The target is a transglutaminase-like domain-containing protein from Scytonema, possibly just one domain of it.

Target sequence: MKKKNLPANSPCEVLQTILAPYAAMKHLDCQDLARVIITVLAEIDIPYEVFVGRVSYQKWQSPKHIWIDIHGEMRIDFRLKHCTRLQADMISSKTMPYGVFNPYDFPEYVYRGDAIYMTVPPKPILEEILDPMRREPVDCSFY

Starting binder: FSAVPRAMMQVLKLLFELEKRVSSEKISRLNKEALEIFEKIKSMSDEEAQELLRRFIEYLRSQ

Predicted complex (target, then binder):
Amino acid sequence: MKKKNLPANSPCEVLQTILAPYAAMKHLDCQDLARVIITVLAEIDIPYEVFVGRVSYQKWQSPKHIWIDIHGEMRIDFRLKHCTRLQADMISSKTMPYGVFNPYDFPEYVYRGDAIYMTVPPKPILEEILDPMRREPVDCSFY
Amino acid sequence: FSAVPRAMMQVLKLLFELEKRVSSEKISRLNKEALEIFEKIKSMSDEEAQELLRRFIEYLRSQ
Repeated sequence: MKKKNLPANSPCEVLQTILAPYAAMKHLDCQDLARVIITVLAEIDIPYEVFVGRVSYQKWQSPKHIWIDIHGEMRIDFRLKHCTRLQADMISSKTMPYGVFNPYDFPEYVYRGDAIYMTVPPKPILEEILDPMRREPVDCSFY
Repeated sequence: FSAVPRAMMQVLKLLFELEKRVSSEKISRLNKEALEIFEKIKSMSDEEAQELLRRFIEYLRSQ
């Protein structure tokens, strides 16, 4: 869910609506979902950066995590909950970042990482990624 | 991507372009209109959704 304080009609909300069907595909981990998302962004010529790093909340720190930034004002992360593995009493007590959001609205969550180059998958590879019958994706949390 | 997702992506592209040259009030209204259309197409056939999106794209281009 997007944060309540964001403008209701922001570009974040429109982009999140376009991405939501892919985010709903549970076989896509953060890396594979990022590969799908950058295909969307490249299709419409929106510059982005892919980051690999970790997310900290109070004493908790995520495993290795992947997210996408646009202009430093928009962040795309549909998979942080998957990395927590249910620190629900700590994490769900407040707003957890989800979807397409302004990082400024989640100051308690510190994203720290480095930009990487991620190749936009060619169509045959994209089709394999989207196919729910393929092998389970590697969990980004441990690699 | 199939035709409906591609048309939705084109809507978003146009909204990003318009944001740079129209008032914040106008872009907020246009984003709201886009979201309403995206909700409506969920209950439409692909052909109907493509036509509605095509008309909205023409509308956005006229802005």

Every structure and binding effect described here is computed by a prediction model, not measured in a lab.

The first mutant is F38Y. Phe38, on the binder's second helix, rests against the target's Val14, Thr17 and Ile18. In the model, F38Y makes the binder less sticky toward the target, so the starting design remains the current lead. Tyrosine touches the same residues, and its added hydroxyl may simply be a poor fit for this mostly greasy patch.

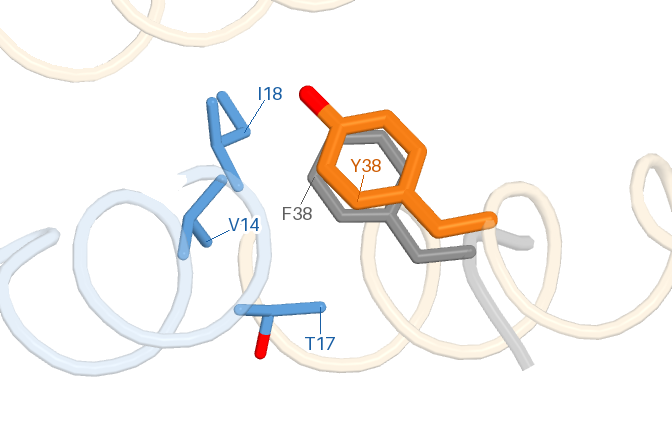
F38Y beside the target's Val14, Thr17 and Ile18, with the old side chain gray, the new one orange and target residues blue. Each close-up shows one of several predicted models, with close polar atoms joined by dashes; the text follows the consensus of the predictions, so the two can differ.

Next comes M8H/L12I, on the first helix. Met8 touches the target's Ile18, while Leu12 sits among Val14, Leu15, Ile18 and Ile44. On this prediction, the pair would make binding much weaker. No reliable bound structure emerges. A polar ring and a beta-branched side chain could each disturb this hydrophobic surface, but their effects can't be separated.

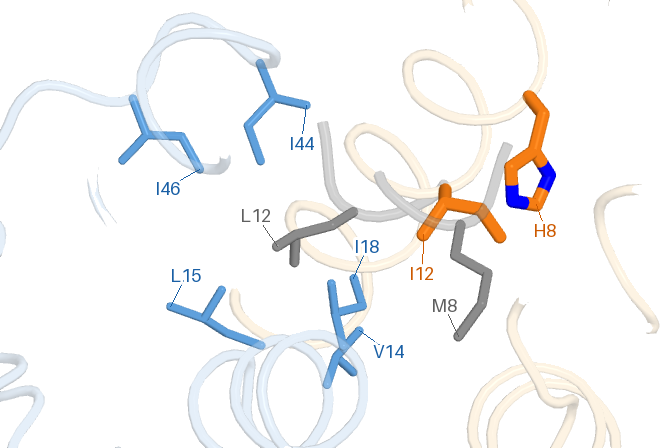
M8H/L12I overlaid on the earlier pose, near the target's Val14, Leu15, Ile18 and Ile44.

F1L/K13R changes the binder's first residue, which lies against the target's Tyr22, Thr39, Val40 and Leu126, along with a lysine that touches Ile44 and forms a salt bridge with Asp45. Together they sharply weaken predicted affinity. Both swaps are conservative, yet the model can no longer place the binder with confidence, and it is unclear which is responsible.

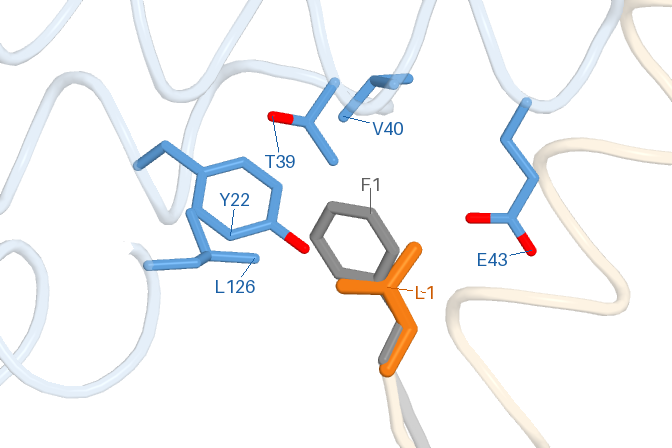
F1L with the target's Tyr22, Thr39, Val40, Glu43 and Leu126.

S28T adds a methyl group to a second-helix serine that only grazes the target's Asn9. This mutant is predicted to bind on par with the current lead, which stays in place. Thr28 makes no consistent contact, and the binder's Asn31 and Lys32 lose their hold on Asn9 at no apparent cost.

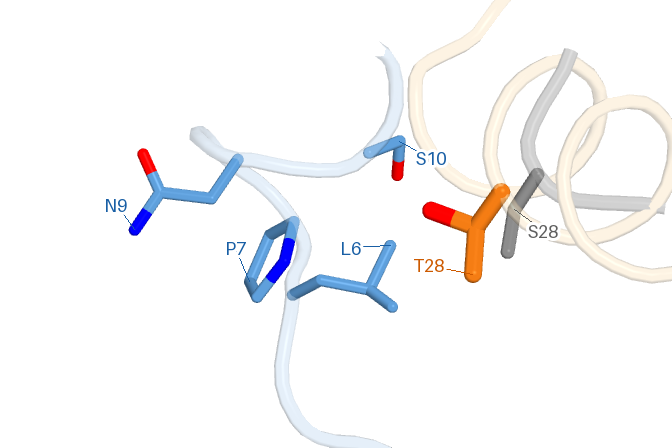
S28T near the target's Leu6, Pro7, Asn9 and Ser10.

L12A trims the leucine that sits among the target's Val14, Leu15, Ile18 and Ile44. Its predicted affinity comes out ahead, and it becomes the current lead. Ala12 touches only Ile44. Elsewhere, the binder's Asn31 picks up the target's Ser10, and Lys13 loses its salt bridge to Asp45. The contacts don't readily explain the gain, though a small side chain may let the helix settle more comfortably.

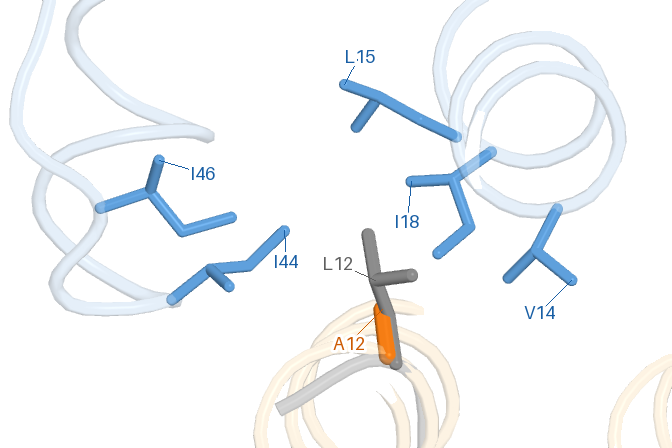
L12A among the target's Val14, Leu15, Ile18, Ile44 and Ile46.

On that background, N31E/L35A alters the second helix, where Asn31 meets the target's Ser10 and Val14, and Leu35 meets Glu13 and Val14. The model finds this binder far less sticky and gives it no dependable pose. Adding negative charge in the neighborhood of Glu13 and removing hydrophobic cover from Val14 are both plausible causes.

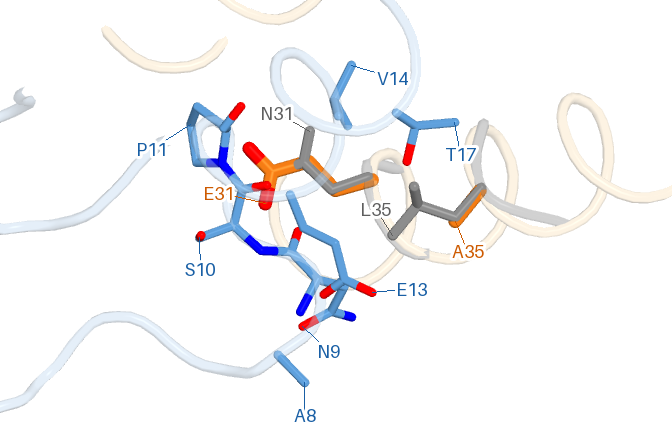
N31E/L35A overlaid on the earlier pose, near the target's Asn9, Ser10, Glu13 and Val14.

F16M replaces a first-helix ring that contacts the target's Pro11, Ile46 and Met74. By this prediction, binding would be weaker, so the mutant is set aside. Met16 keeps Pro11 and Ile46 but loses Met74, suggesting that in this pose the slimmer side chain fills the site less well.

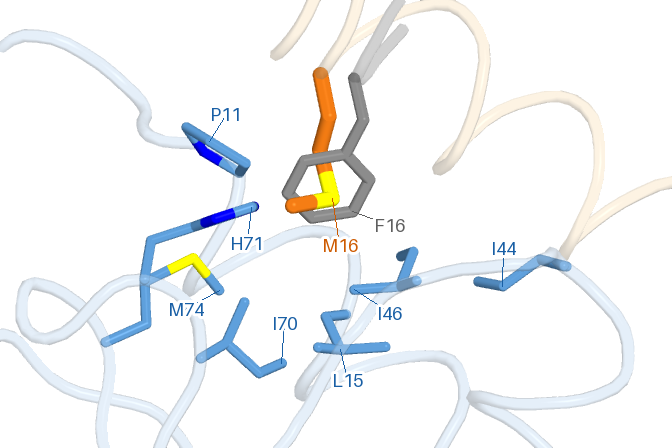
F16M with target residues including Pro11, Ile46 and Met74.

M9H/L35S changes one residue on each helix. Met9 lies against the target's Val40, Glu43 and Ile44, and Leu35 against Glu13 and Val14. The combination greatly reduces predicted affinity, leaving no trustworthy complex to inspect. Both mutations put polar groups where greasy ones met the target, so either could be costly.

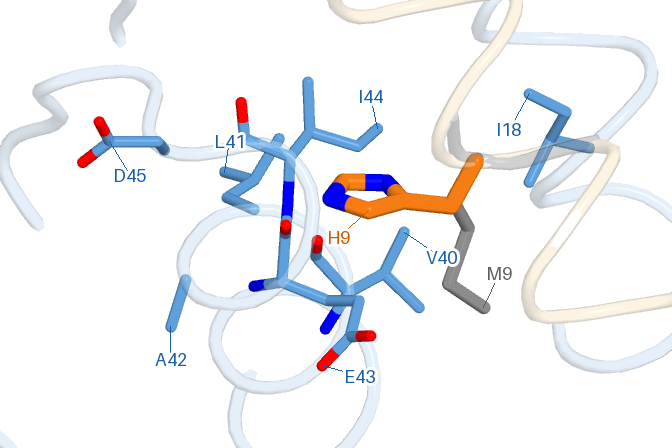
M9H overlaid on the earlier pose, near the target's Ile18, Val40, Glu43 and Ile44.

In M8L/N31D, the residues replaced are the methionine on the target's Ile18 and the asparagine on Ser10 and Val14. The prediction is a much poorer binder than the current lead, with no settled pose. Leucine may lack methionine's reach, or position 31 may dislike an acid. Both acids tried there came with a second mutation, so that remains a guess.

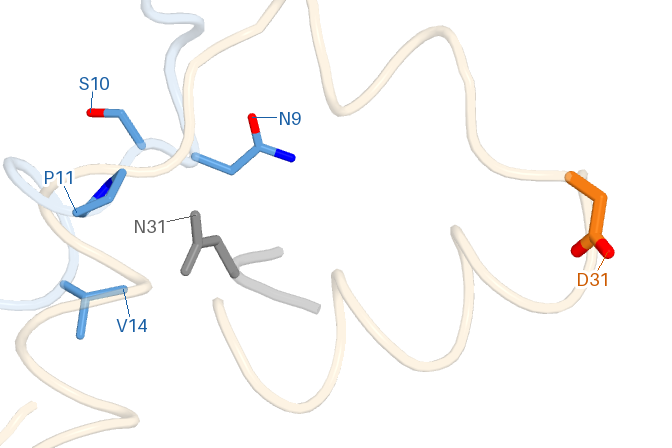
N31D overlaid on the earlier pose, near the target's Asn9, Ser10, Pro11 and Val14.

E19R reverses the charge of a first-helix residue that just brushes the target's Pro11. Predicted affinity comes out about even, and the current lead is unchanged. Arg19 does form a salt bridge with the target's Glu73, but ion pairs at the edge of an interface often gain little over contact with water.

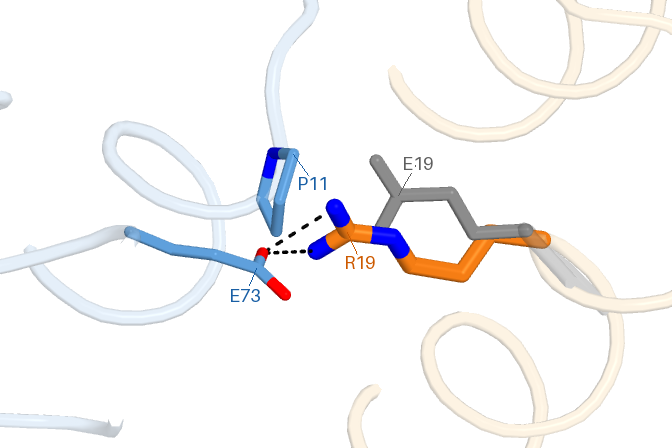
E19R with the target's Pro11 and Glu73.

K13H swaps out the lysine that, in the current lead, leans on the target's Ile44 and Asp45. As modelled, the binder is about as sticky as before, and the mutation isn't kept. His13 touches Ile44 and hydrogen-bonds to its backbone, which may make up for losing Asp45. A full positive charge seems unnecessary here.

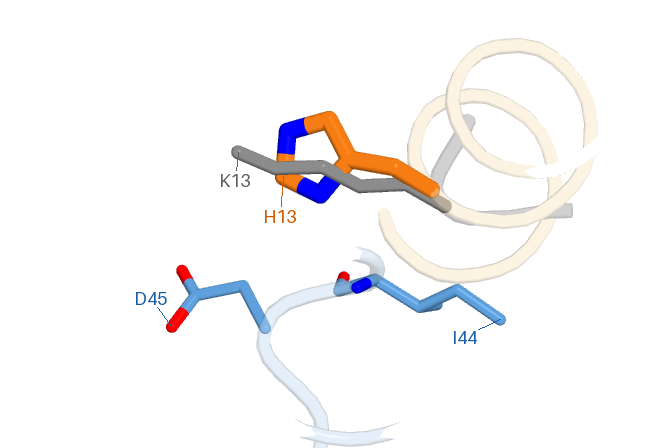
K13H beside the target's Ile44 and Asp45.

E19Q neutralizes the glutamate at the fringe of the target's Pro11. The prediction is that binding would be essentially no different, so Glu19 stays. Glutamine makes the same glancing contact. With negative, positive and neutral residues all faring alike, this position appears to matter little.

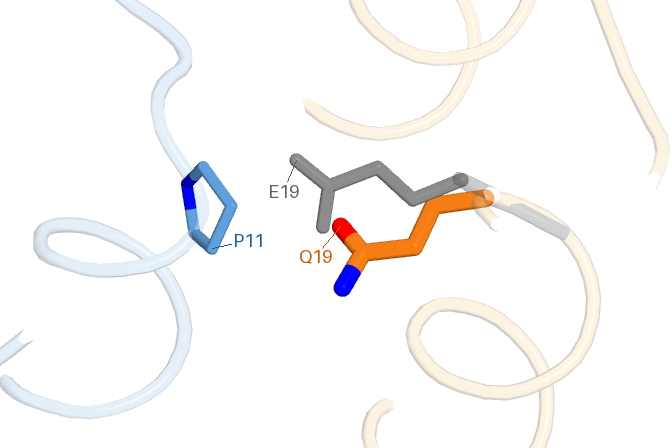
E19Q near the target's Pro11.

M9S shortens the methionine that covers the target's Val40, Glu43 and Ile44. This weakens predicted affinity. Ser9 only skims Ile18, Val40 and Ile44, which suggests that a long, nonpolar side chain is needed to reach into this patch.

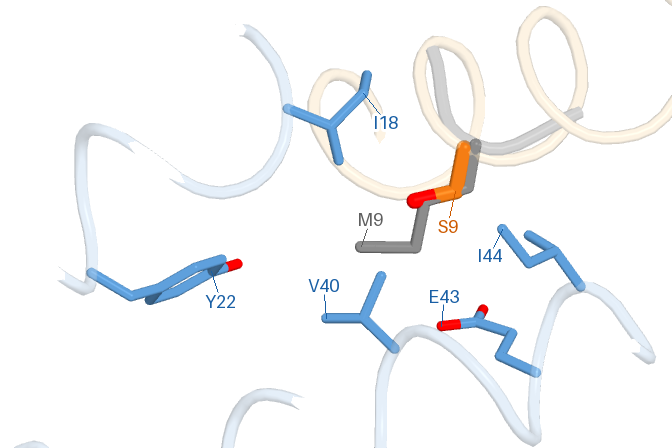
M9S with the target's Ile18, Tyr22, Val40, Glu43 and Ile44.

F1M/F16M replaces two rings: Phe1, on the target's Tyr22, Thr39, Val40 and Leu126, and Phe16, on Pro11, Ile46 and Met74. This is predicted to be a far better binder, and it takes over as the current lead.

The binder shifts on the target. Met1 lies against Val40, Glu43 and Ile44, with a hydrogen bond from its backbone to Glu43, while Met16 holds all three of Phe16's partners. The binder's Met9 trades Glu43 for Leu15 and Ile18, and Lys13 gains a hydrogen bond to the backbone of Ile44. Since F16M alone was unfavorable, the benefit probably comes from F1M or from the two acting together, perhaps through a pose that seats Met9 more deeply.

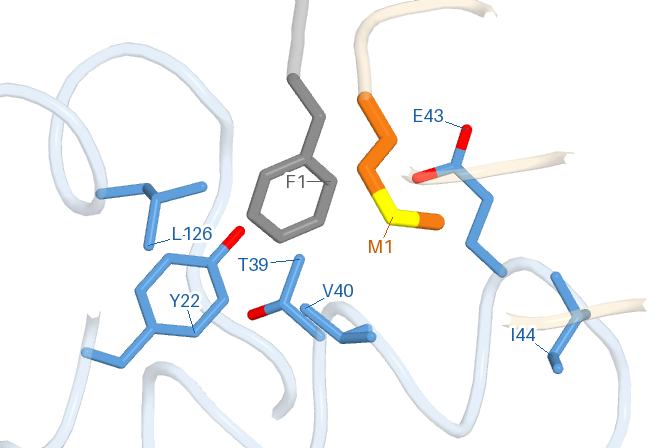
F1M with the target's Tyr22, Thr39, Val40, Glu43, Ile44 and Leu126.

N31S shrinks an asparagine that now touches the target's Asn9, Ser10, Pro11 and Val14 and hydrogen-bonds to the backbone of Asn9. Its computed affinity comes out ahead, making it the current lead. Ser31 keeps only Asn9 and Ser10, but its neighbors on the binder engage: Ile27 meets Pro11, Ser28 takes up a hydrogen bond to the Asn9 backbone, and Leu35 reaches Asn9. A smaller residue may let the second helix fit more closely against this target loop.

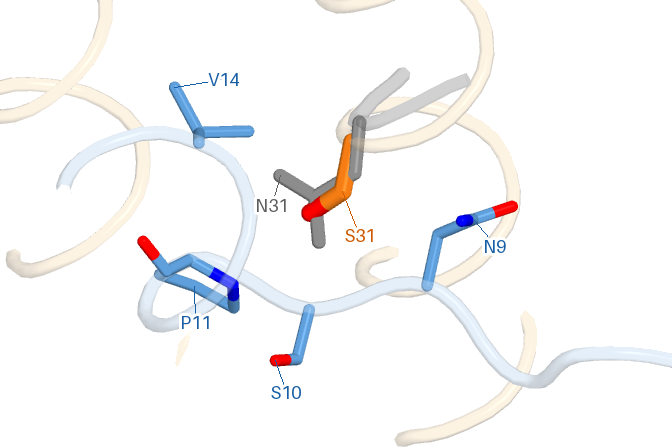
N31S beside the target's Asn9, Ser10, Pro11 and Val14.

K20E flips the charge of a first-helix lysine in marginal contact with the target's His71. The modelled binder is no more or less sticky to speak of, so Lys20 stays. Glu20 finds no lasting partner, as expected for a position that probably faces mostly solvent.

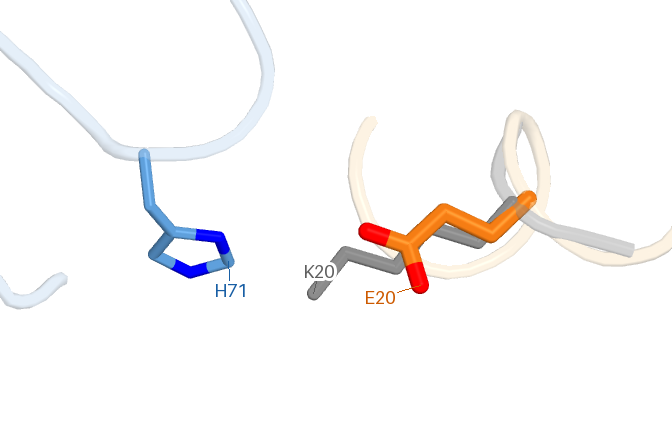
K20E near the target's His71.

L35E puts an acid in place of the leucine that spans the target's Asn9, Glu13, Val14 and Thr17. On this prediction, binding would be far weaker. Glu35 makes only faint contact with Pro7, Ala8 and Asn9. It probably sacrifices hydrophobic packing and may be repelled by Glu13. The two earlier double mutants that removed this leucine also fared badly.

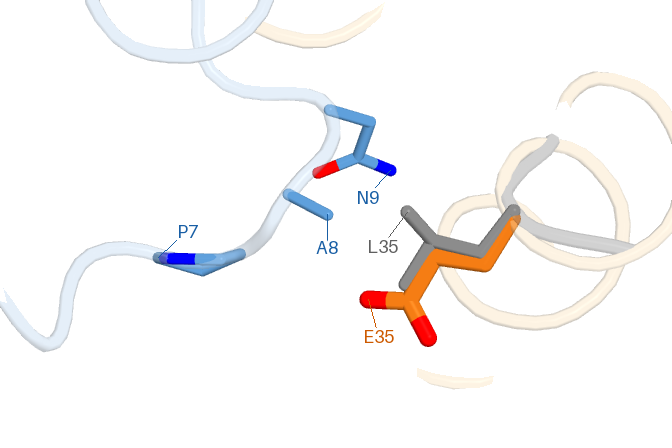
L35E near the target's Pro7, Ala8 and Asn9, with the earlier binder overlaid on the new pose.

M8K gives a positive charge to the position that rests on the target's Ile18. Predicted affinity drops steeply, and the model offers no convincing bound arrangement. Lysine is about as long as methionine, so the likely problem is placing its charge against a nonpolar surface.

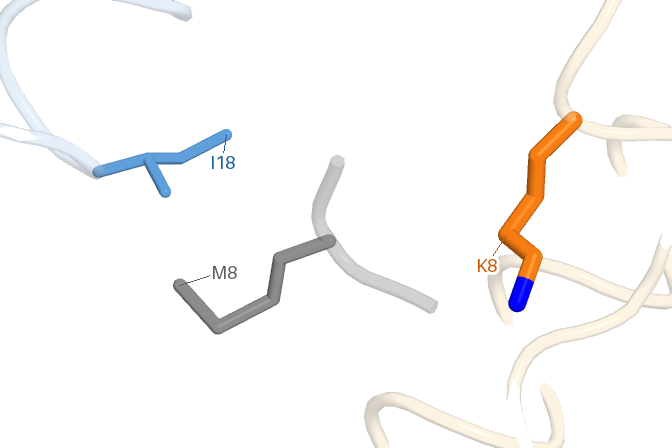
M8K overlaid on the earlier pose, beside the target's Ile18.

The best design overall carries F1M/L12A/F16M/N31S. It is predicted to bind far better than the starting design, and its interface is modelled with confidence.

Final binder: MSAVPRAMMQVAKLLMELEKRVSSEKISRLSKEALEIFEKIKSMSDEEAQELLRRFIEYLRSQ

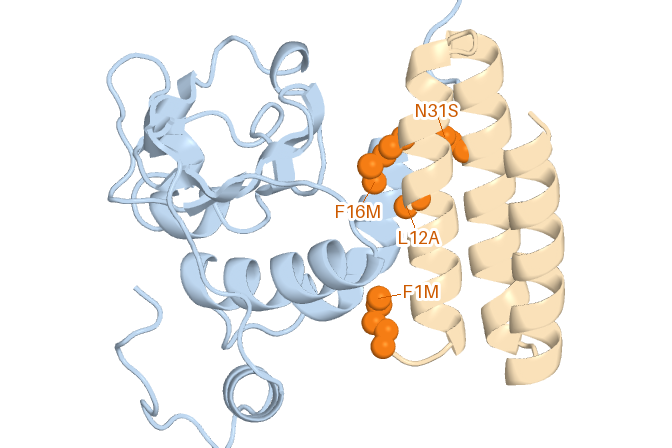
The final complex, with the target pale blue, the binder pale orange and the mutated side chains as orange spheres.

The predictions favor a binder that covers the target's hydrophobic face with flexible, nonpolar side chains. On the first helix, that means Met8 on Ile18 and Met9 across Leu15, Ile18, Val40 and Ile44. On the second, it means Leu35 over Val14 and its neighbors, and Phe38 on Val14 and Ile18. Methionines at binder positions 1 and 16, meeting Val40 and Glu43 at one end and Leu15 and Met74 at the other, are favored as a pair.

Small residues do better at two spots: alanine at binder position 12, and serine at 31 beside the target's Asn9 and Ser10. Hydrogen bonds to the backbones of Asn9 and Ile44 accompany the best pose, while changing the charge at binder positions 13, 19 or 20 alone makes little predicted difference. The changes to avoid are lysine at 8, serine at 9, glutamate at 35 and tyrosine at 38, all of which bring polarity into hydrophobic contacts. Acids at 31 are also suspect, though on weaker evidence.